The chemical problem at this site is that a small binder has to cover an aromatic, greasy helix while also meeting the polar backbone of the flexible, glycine-rich loops beside it. Charged side chains sit between these two surfaces, so a purely hydrophobic face would leave them unpaired. The target is a glycosyltransferase family 4 protein from Caulobacteraceae, from a family of enzymes that transfer sugars; the sequence shown may be one domain of it. Every structure and every binding outcome here is computed, and none has been measured.

Target sequence: MDRRPGLAGGQGPPHPQLRRRAPETAPAERAALNTPADAPLLLSMGRLHDAKAHDVTLQALTQIPDAVLWIAGVGPQEAKLKAMAAALGVADRVRFLGWRTDASALYRAADVCVFPSRYEPLGNVVIQAWAHGLPVVAAASQGPAALIADGEDGLLVPVDEADALAEATRRLLADPMLRIRLVQNGSDRVEAEFSEAAVVAQWRSLFSDYGAA

Starting binder, 67 residues: MKTEDERMLELGEVHLKAEEPDHVFSEEELELMEEMLTKKELKGFLKDIKEWRKAVKESLKRQEENQ

On the target, the greasy surface centers on V199, V200, W203, F207 and Y210. The loops contribute the backbone of L7, A8 and G9, the side chain of R47, and a second patch around V74 and W99. The starting binder meets the target mainly with helix 1 and helix 3. Its M8, H15 and L16 lie on the greasy helix, its D48 pairs with R47 and with loop backbone, and its W52, A55, V56, S59 and L60 run along the V74/W99 side.

## Trial 1: D22->N/W52->Y/S59->W

This triple mutant is a far better predicted binder than the starting design, and it becomes the current lead. On helix 3, W52 packs against target A8, G9, V74 and W99. Its replacement Y52 keeps A8 and G9, reaches R47 and hydrogen bonds to W99. S59 only hydrogen bonds to the backbone of W99, whereas W59 packs over V74, G98 and W99. Residue 22, in a loop, has no steady target contact before or after. The likely gain is more aromatic surface against W99, but the three substitutions are not separated.

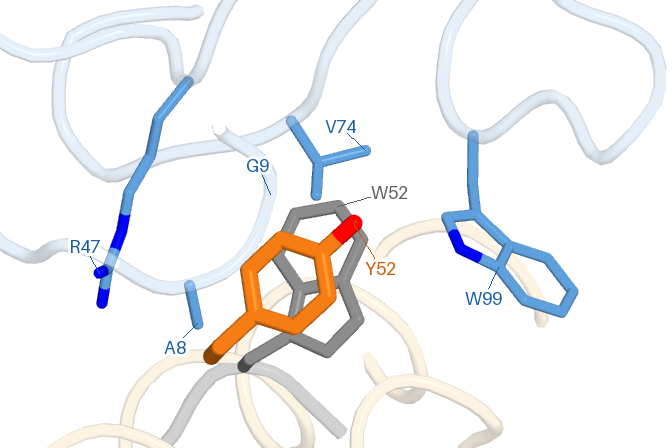
Close-up of W52->Y near target A8, G9, R47, V74 and W99, with the old side chain in gray, the new one in orange and the target in blue. Throughout, dashed lines are the polar contacts of just the one model drawn; the text counts only contacts that most of the models share.

## Trial 2: E20->D

With this single substitution, the mutant is a poorer predicted binder, and the current lead stands. E20, in the loop after helix 1, packs against target W99; D20 has only a marginal contact there. Neighboring E19 also loses its packing on A8 and its hydrogen bond to the backbone of G9. Aspartate has the same charge but a shorter side chain, so lost reach is the probable cause.

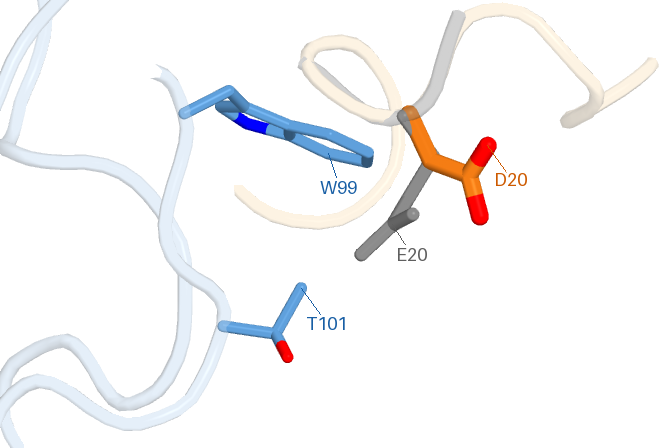
Close-up of E20->D with target W99 and T101.

## Trial 3: E13->V/L37->M/K40->A

The modelled interaction gets far weaker in this mutant, so the lead is kept. In the lead, L37 packs on target F207, K40 packs on G211, and E13 makes only slight contact with H15 of the target. The mutant's placement is too uncertain for its new contacts to be read. Trimming K40 to alanine removes a long side chain at the G211 edge, which may contribute, but the blame cannot be divided.

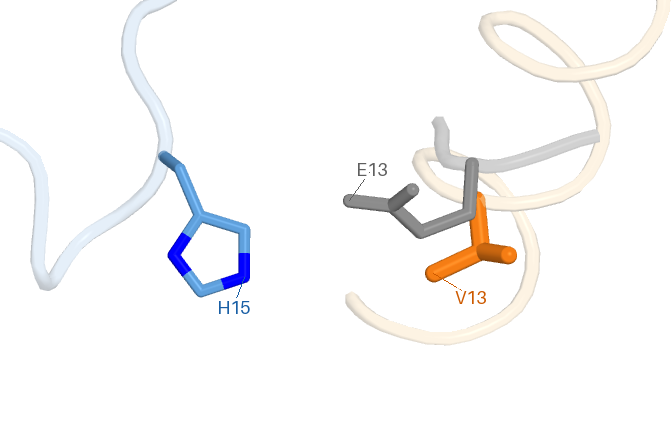
Close-up of E13->V beside target H15, with the mutant laid onto the earlier design's pose.

## Trial 4: E13->D/L16->F/L60->V

Here too the mutant falls far behind in the prediction, and the lead does not change. F16 still packs on target W203 and adds H15 and P16, so the larger ring gains contact. V60 loses the packing that L60 had on W99, and D13 touches the target only lightly. Elsewhere, binder D48 loses its hydrogen bond to the backbone of L7. Phenylalanine's extra bulk may disturb the fit of helix 1, though the contacts do not settle which substitution matters.

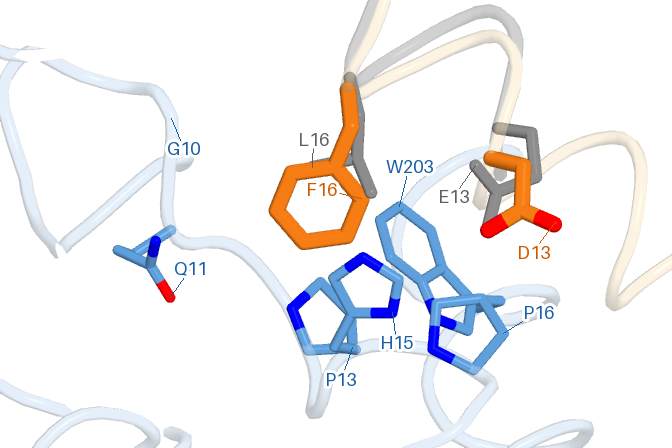
Close-up of L16->F and E13->D with target G10, Q11, P13, H15, P16 and W203.

## Trial 5: H15->Y/A55->D/W59->S

Predicted binding is reduced, though not drastically, and the lead is retained. Binder H15 packs on target A8, W203, F207 and Y210 and hydrogen bonds to Y210. Y15 keeps W203 and F207 and picks up L7 and L206, but loses Y210. D55 packs on V74 and G75 without pairing with R47. S59 returns to a hydrogen bond with the backbone of W99, giving up the tryptophan's packing. That lost aromatic surface is a plausible cost, but it is not isolated.

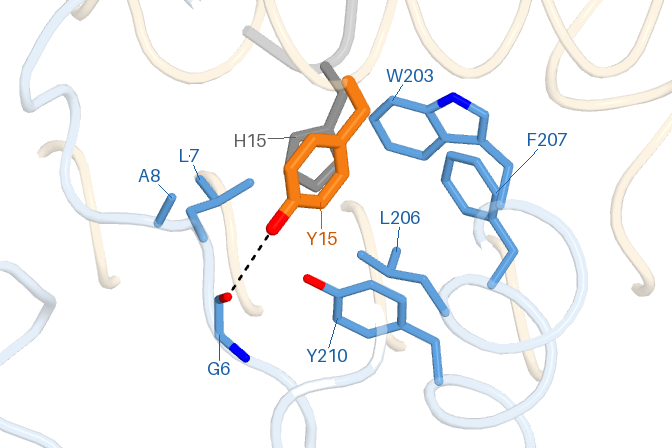
Close-up of H15->Y with target G6, L7, A8, W203, L206, F207 and Y210.

## Trial 6: A55->E

This single substitution gives a better predicted binder, and the mutant becomes the current lead. A55, on helix 3, packs on target V74. E55 exchanges that contact for a salt bridge with R47 and packing on G75. Glutamate brings a negative charge to a positive neighbor, which probably explains the gain. The shorter D55 of trial 5 showed no such salt bridge.

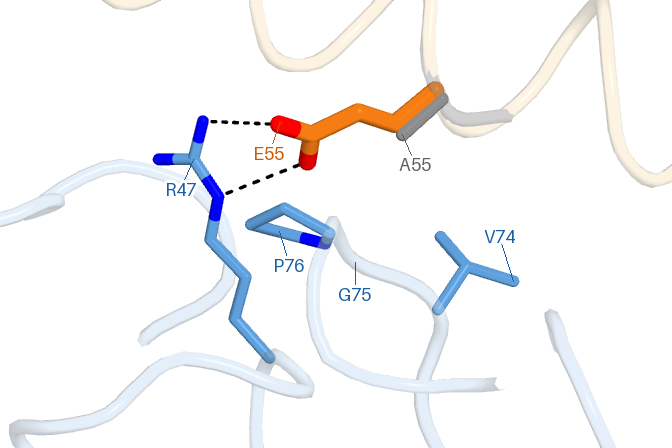
Close-up of A55->E with target R47, V74, G75 and P76.

## Trial 7: F45->Q/E51->K/E55->K

Against the new lead, this mutant is a far poorer predicted binder, and it is not carried forward. F45 packs on target F207 and Y210, E55 pairs with R47, and E51 lies at the margin of R47. No reliable arrangement is predicted for the mutant, so its contacts remain unknown. The two lysines place positive charge near a positive arginine, and repulsion is a reasonable suspect alongside the loss of the aromatic ring at 45.

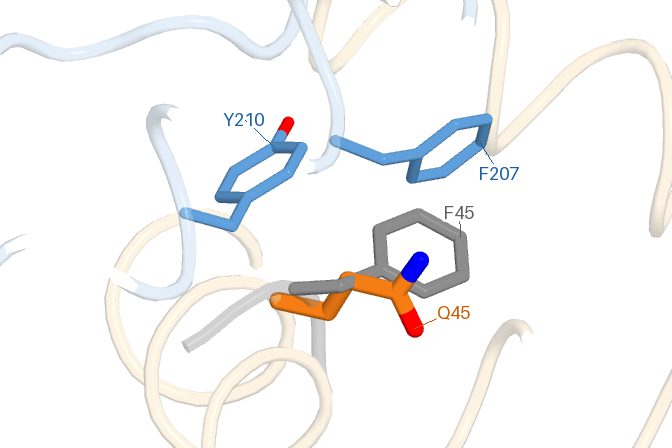
Close-up of F45->Q with target F207 and Y210, the mutant laid onto the earlier design's pose.

## Trial 8: D48->S/Y52->P/R62->Y

Once more the mutant comes out far behind in the prediction, leaving the lead in place. D48 is the busiest polar residue in the lead: it forms a salt bridge with target R47 and hydrogen bonds to Y210 and to the backbone of L7 and A8. Y52 packs on A8, G9 and R47, and R62 pairs with E78. The model does not settle on a trustworthy interface for the mutant. Serine cannot supply the charge that D48 offers R47, but proline within helix 3 could be just as harmful.

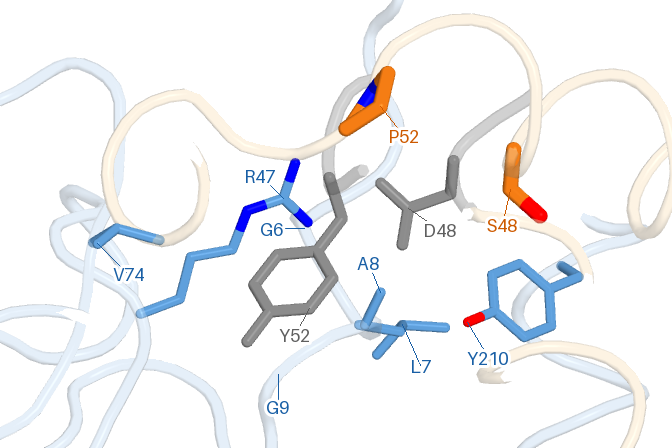
Close-up of D48->S and Y52->P with target G6, L7, A8, G9, R47, V74 and Y210, the mutant laid onto the earlier design's pose.

## Trial 9: E19->S/E55->P/L60->Q

The modelled interaction is far weaker for this mutant, and the lead stays. All three positions lose their steady contacts: E19 with the backbone of target G9, E55 with R47 and G75, and L60 with W99. The whole binder also shifts, and D48 loses its salt bridge with R47 and its backbone hydrogen bonds to L7 and A8. A proline inside helix 3 may drive the shift, but the other two changes could share in it.

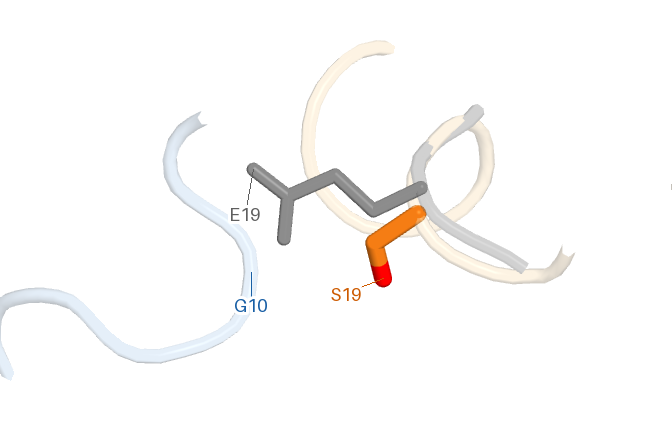
Close-up of E19->S near target G10, with the old binder laid onto the new pose.

## Trial 10: E13->N/F45->L/V56->R

Predicted binding is greatly reduced, and nothing is carried forward. F45 packs on target F207 and Y210, while V56 packs on V74 and W99. The mutant's pose is not dependable enough to show what replaces those contacts. Arginine puts a long, charged side chain where a small greasy one sat, a likely problem, though F45->L may matter as well.

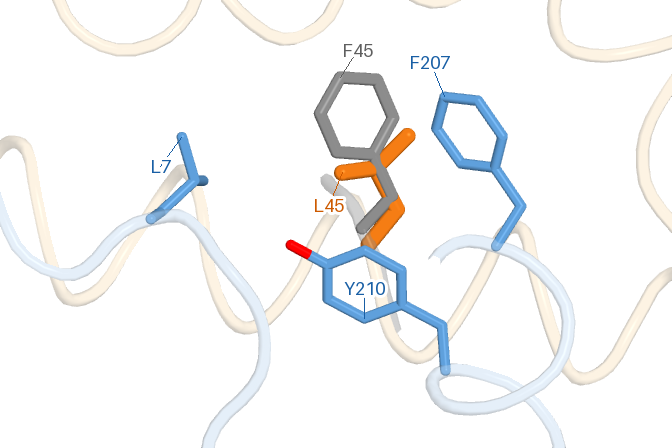
Close-up of F45->L with target L7, F207 and Y210.

## Trial 11: L60->V

Predicted binding is essentially unchanged by this substitution, and the lead keeps its leucine. V60 packs on target W99, as L60 does. Both side chains are hydrophobic, which probably suffices here. The same change was part of the much weaker group in trial 4, so the larger share of that loss probably lay elsewhere.

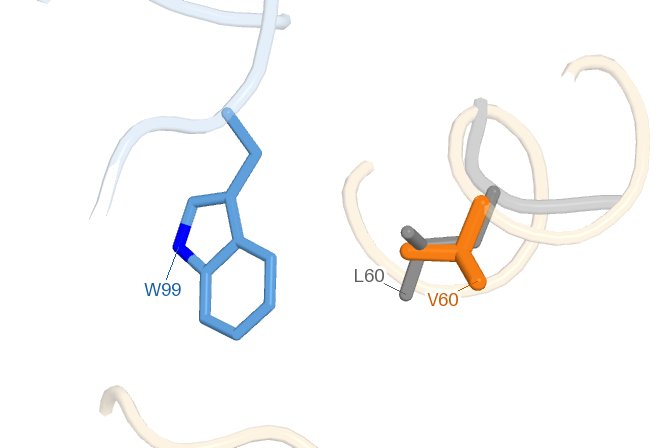
Close-up of L60->V with target W99.

## Trial 12: F45->V/E55->L/L60->I

This mutant is a far poorer predicted binder, so the lead remains. V45 still packs on target F207 and Y210, and I60 still packs on W99. L55 keeps G75 but loses the salt bridge with R47. Hydrogen bonds from H15 to Y210 and from D48 to the backbone of L7 also disappear. Leucine has no charge to offer R47, which fits the drop, although the substitutions are not separated.

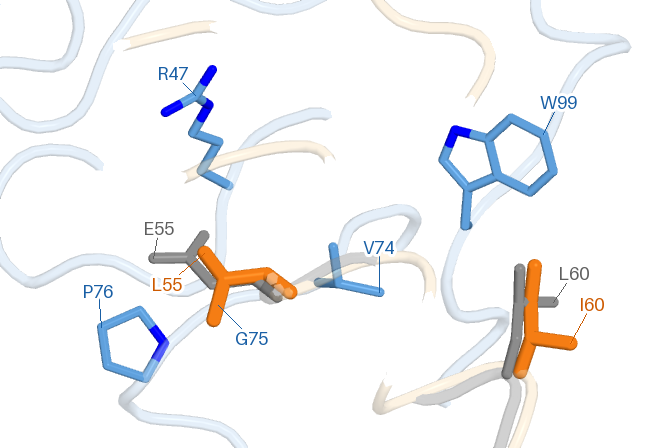
Close-up of E55->L and L60->I with target R47, V74, G75, P76 and W99.

## Trial 13: H15->Y/G44->A/W59->S

Compared with the lead, the mutant falls far behind in the prediction and is dropped. As in trial 5, Y15 gains target L7 and L206 but gives up Y210, and S59 loses the packing on G98 and W99. A44 adds contact with Y210. D48 loses its hydrogen bond to the backbone of A8. Losing the aromatic surface at 59 is again a plausible cost, but H15->Y accompanies it both times.

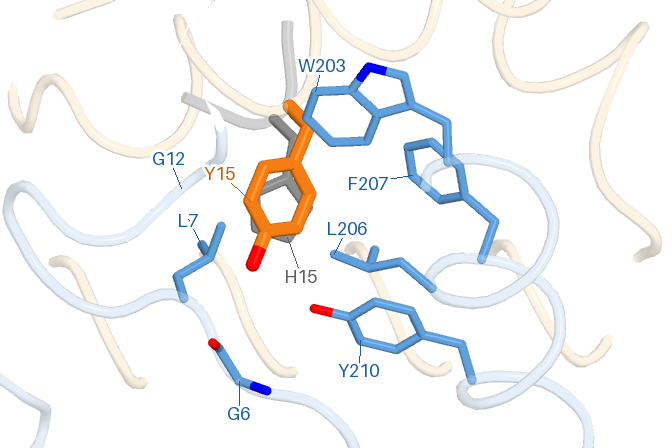
Close-up of H15->Y with target G6, L7, G12, W203, L206, F207 and Y210.

## Trial 14: L16->D/M36->F/F45->W

The prediction places this mutant far behind, and the lead holds. D16 scarcely meets target W203, where L16 packs well. W45 still packs on F207 and Y210, and F36 gains a backbone hydrogen bond to R204. Binder H15 loses both its packing on Y210 and its hydrogen bond to it. A charged aspartate suits a greasy contact poorly, which is the likeliest single reason, though not a proven one.

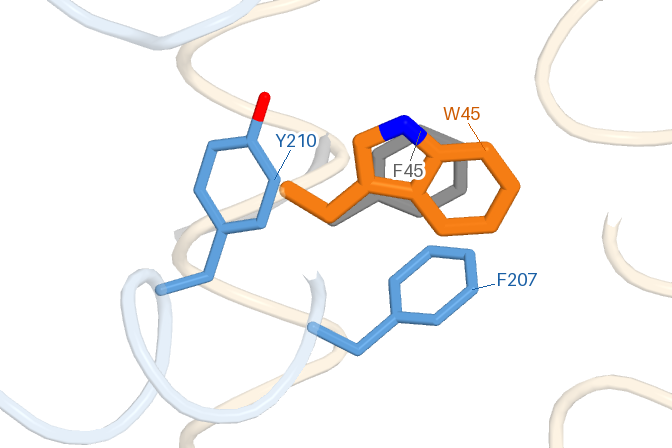
Close-up of F45->W with target F207 and Y210.

## Trial 15: E41->V

This lone substitution makes a far poorer predicted binder, and the lead is unchanged. E41, early in helix 3, packs on target F207, S208 and G211. For V41 the model offers no placement worth interpreting. Valine is shorter and lacks the polar end, so it may suit this partly polar edge badly.

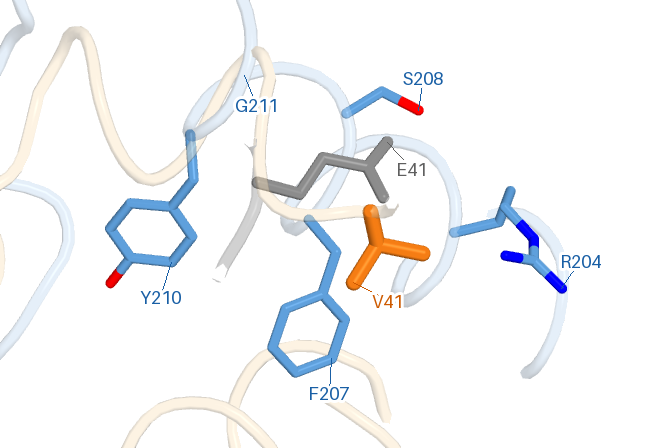
Close-up of E41->V with target R204, F207, S208, Y210 and G211, the mutant laid onto the earlier design's pose.

## Trial 16: L16->I

Predicted binding stays about the same, so the lead is left as it is. I16 packs on target W203 just as L16 does. The two side chains are equally greasy and similar in size, which probably explains the tie.

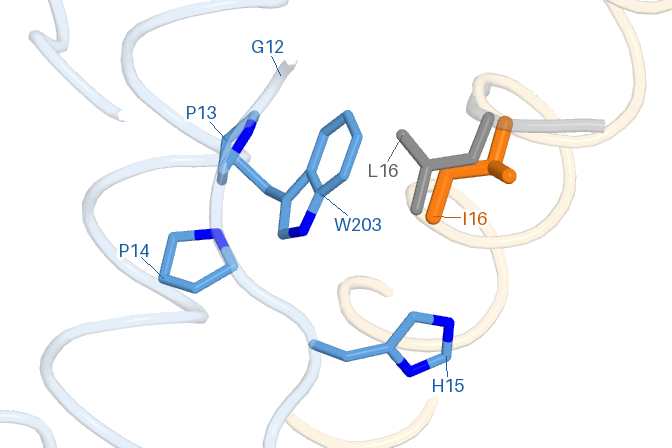
Close-up of L16->I with target G12, P13, P14, H15 and W203.

## Trial 17: K40->P/E41->Q/E51->K

The mutant is a poorer predicted binder, by a plain rather than a large margin, and the lead is not replaced. Q41 keeps target F207 and G211 but loses S208. P40 only grazes G211, where K40 packs, and K51 makes light contact with D2 and R47. The thinner contact at this edge may account for the loss, with no way to apportion it.

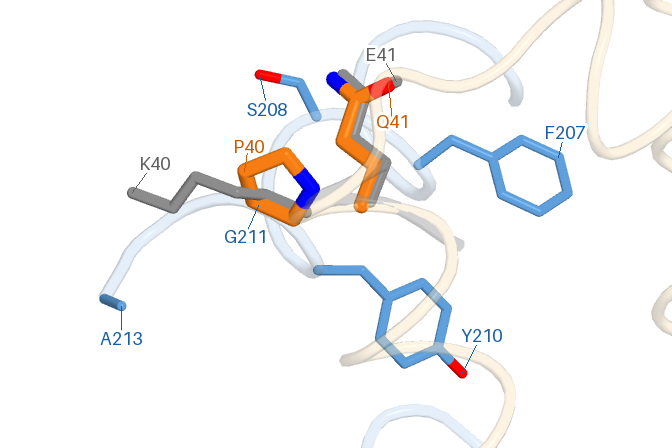
Close-up of E41->Q and K40->P with target F207, S208, Y210, G211 and A213.

## The overall best design

The best design is the mutant from trial 6, which carries D22->N, W52->Y, A55->E and S59->W. It is a far better predicted binder than the starting design.

Final binder: MKTEDERMLELGEVHLKAEEPNHVFSEEELELMEEMLTKKELKGFLKDIKEYRKEVKEWLKRQEENQ

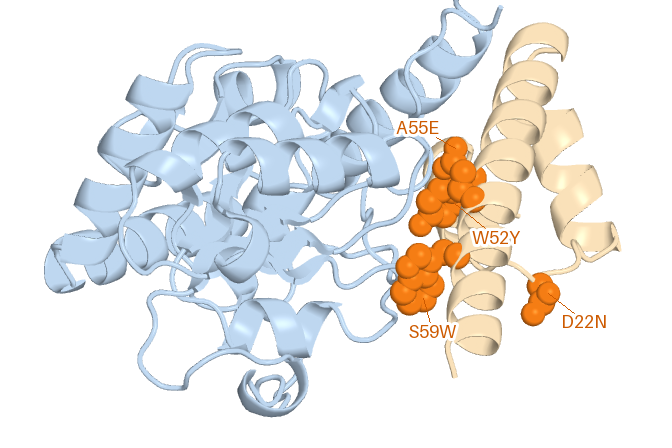
The whole final complex, with the target in pale blue, the binder in pale orange and the side chains that differ from the start as orange spheres.

## What this target wants from a binder

The predictions favor a greasy face on helix 1 against target V200, W203 and F207. At position 16, leucine and isoleucine serve equally well; phenylalanine and aspartate appear only in much weaker groups. H15 adds a polar link to Y210, and both groups containing tyrosine there do worse, always alongside W59->S.

Along helix 3, the clearest single gain is a glutamate at 55, facing R47. Lysine, leucine and proline there all occur in far weaker groups. D48 serves the same arginine and the nearby loop backbone, so an acid looks worth keeping, though its only replacement was tested in company. Near W99, the predictions favor hydrophobic or aromatic cover: tryptophan at 59 belongs to the group with the large gain, and leucine or valine will do at 60. At 20, glutamate is preferred to the shorter aspartate.

E41 should stay, since valine alone is very costly. F45 is best left aromatic and unchanged, with doubt: all four replacements fall in much weaker groups, yet valine and tryptophan keep its contacts. The role of E13 is unresolved for the same reason. What to avoid is proline within helix 3, added positive charge near R47, and charged side chains on the greasy patches.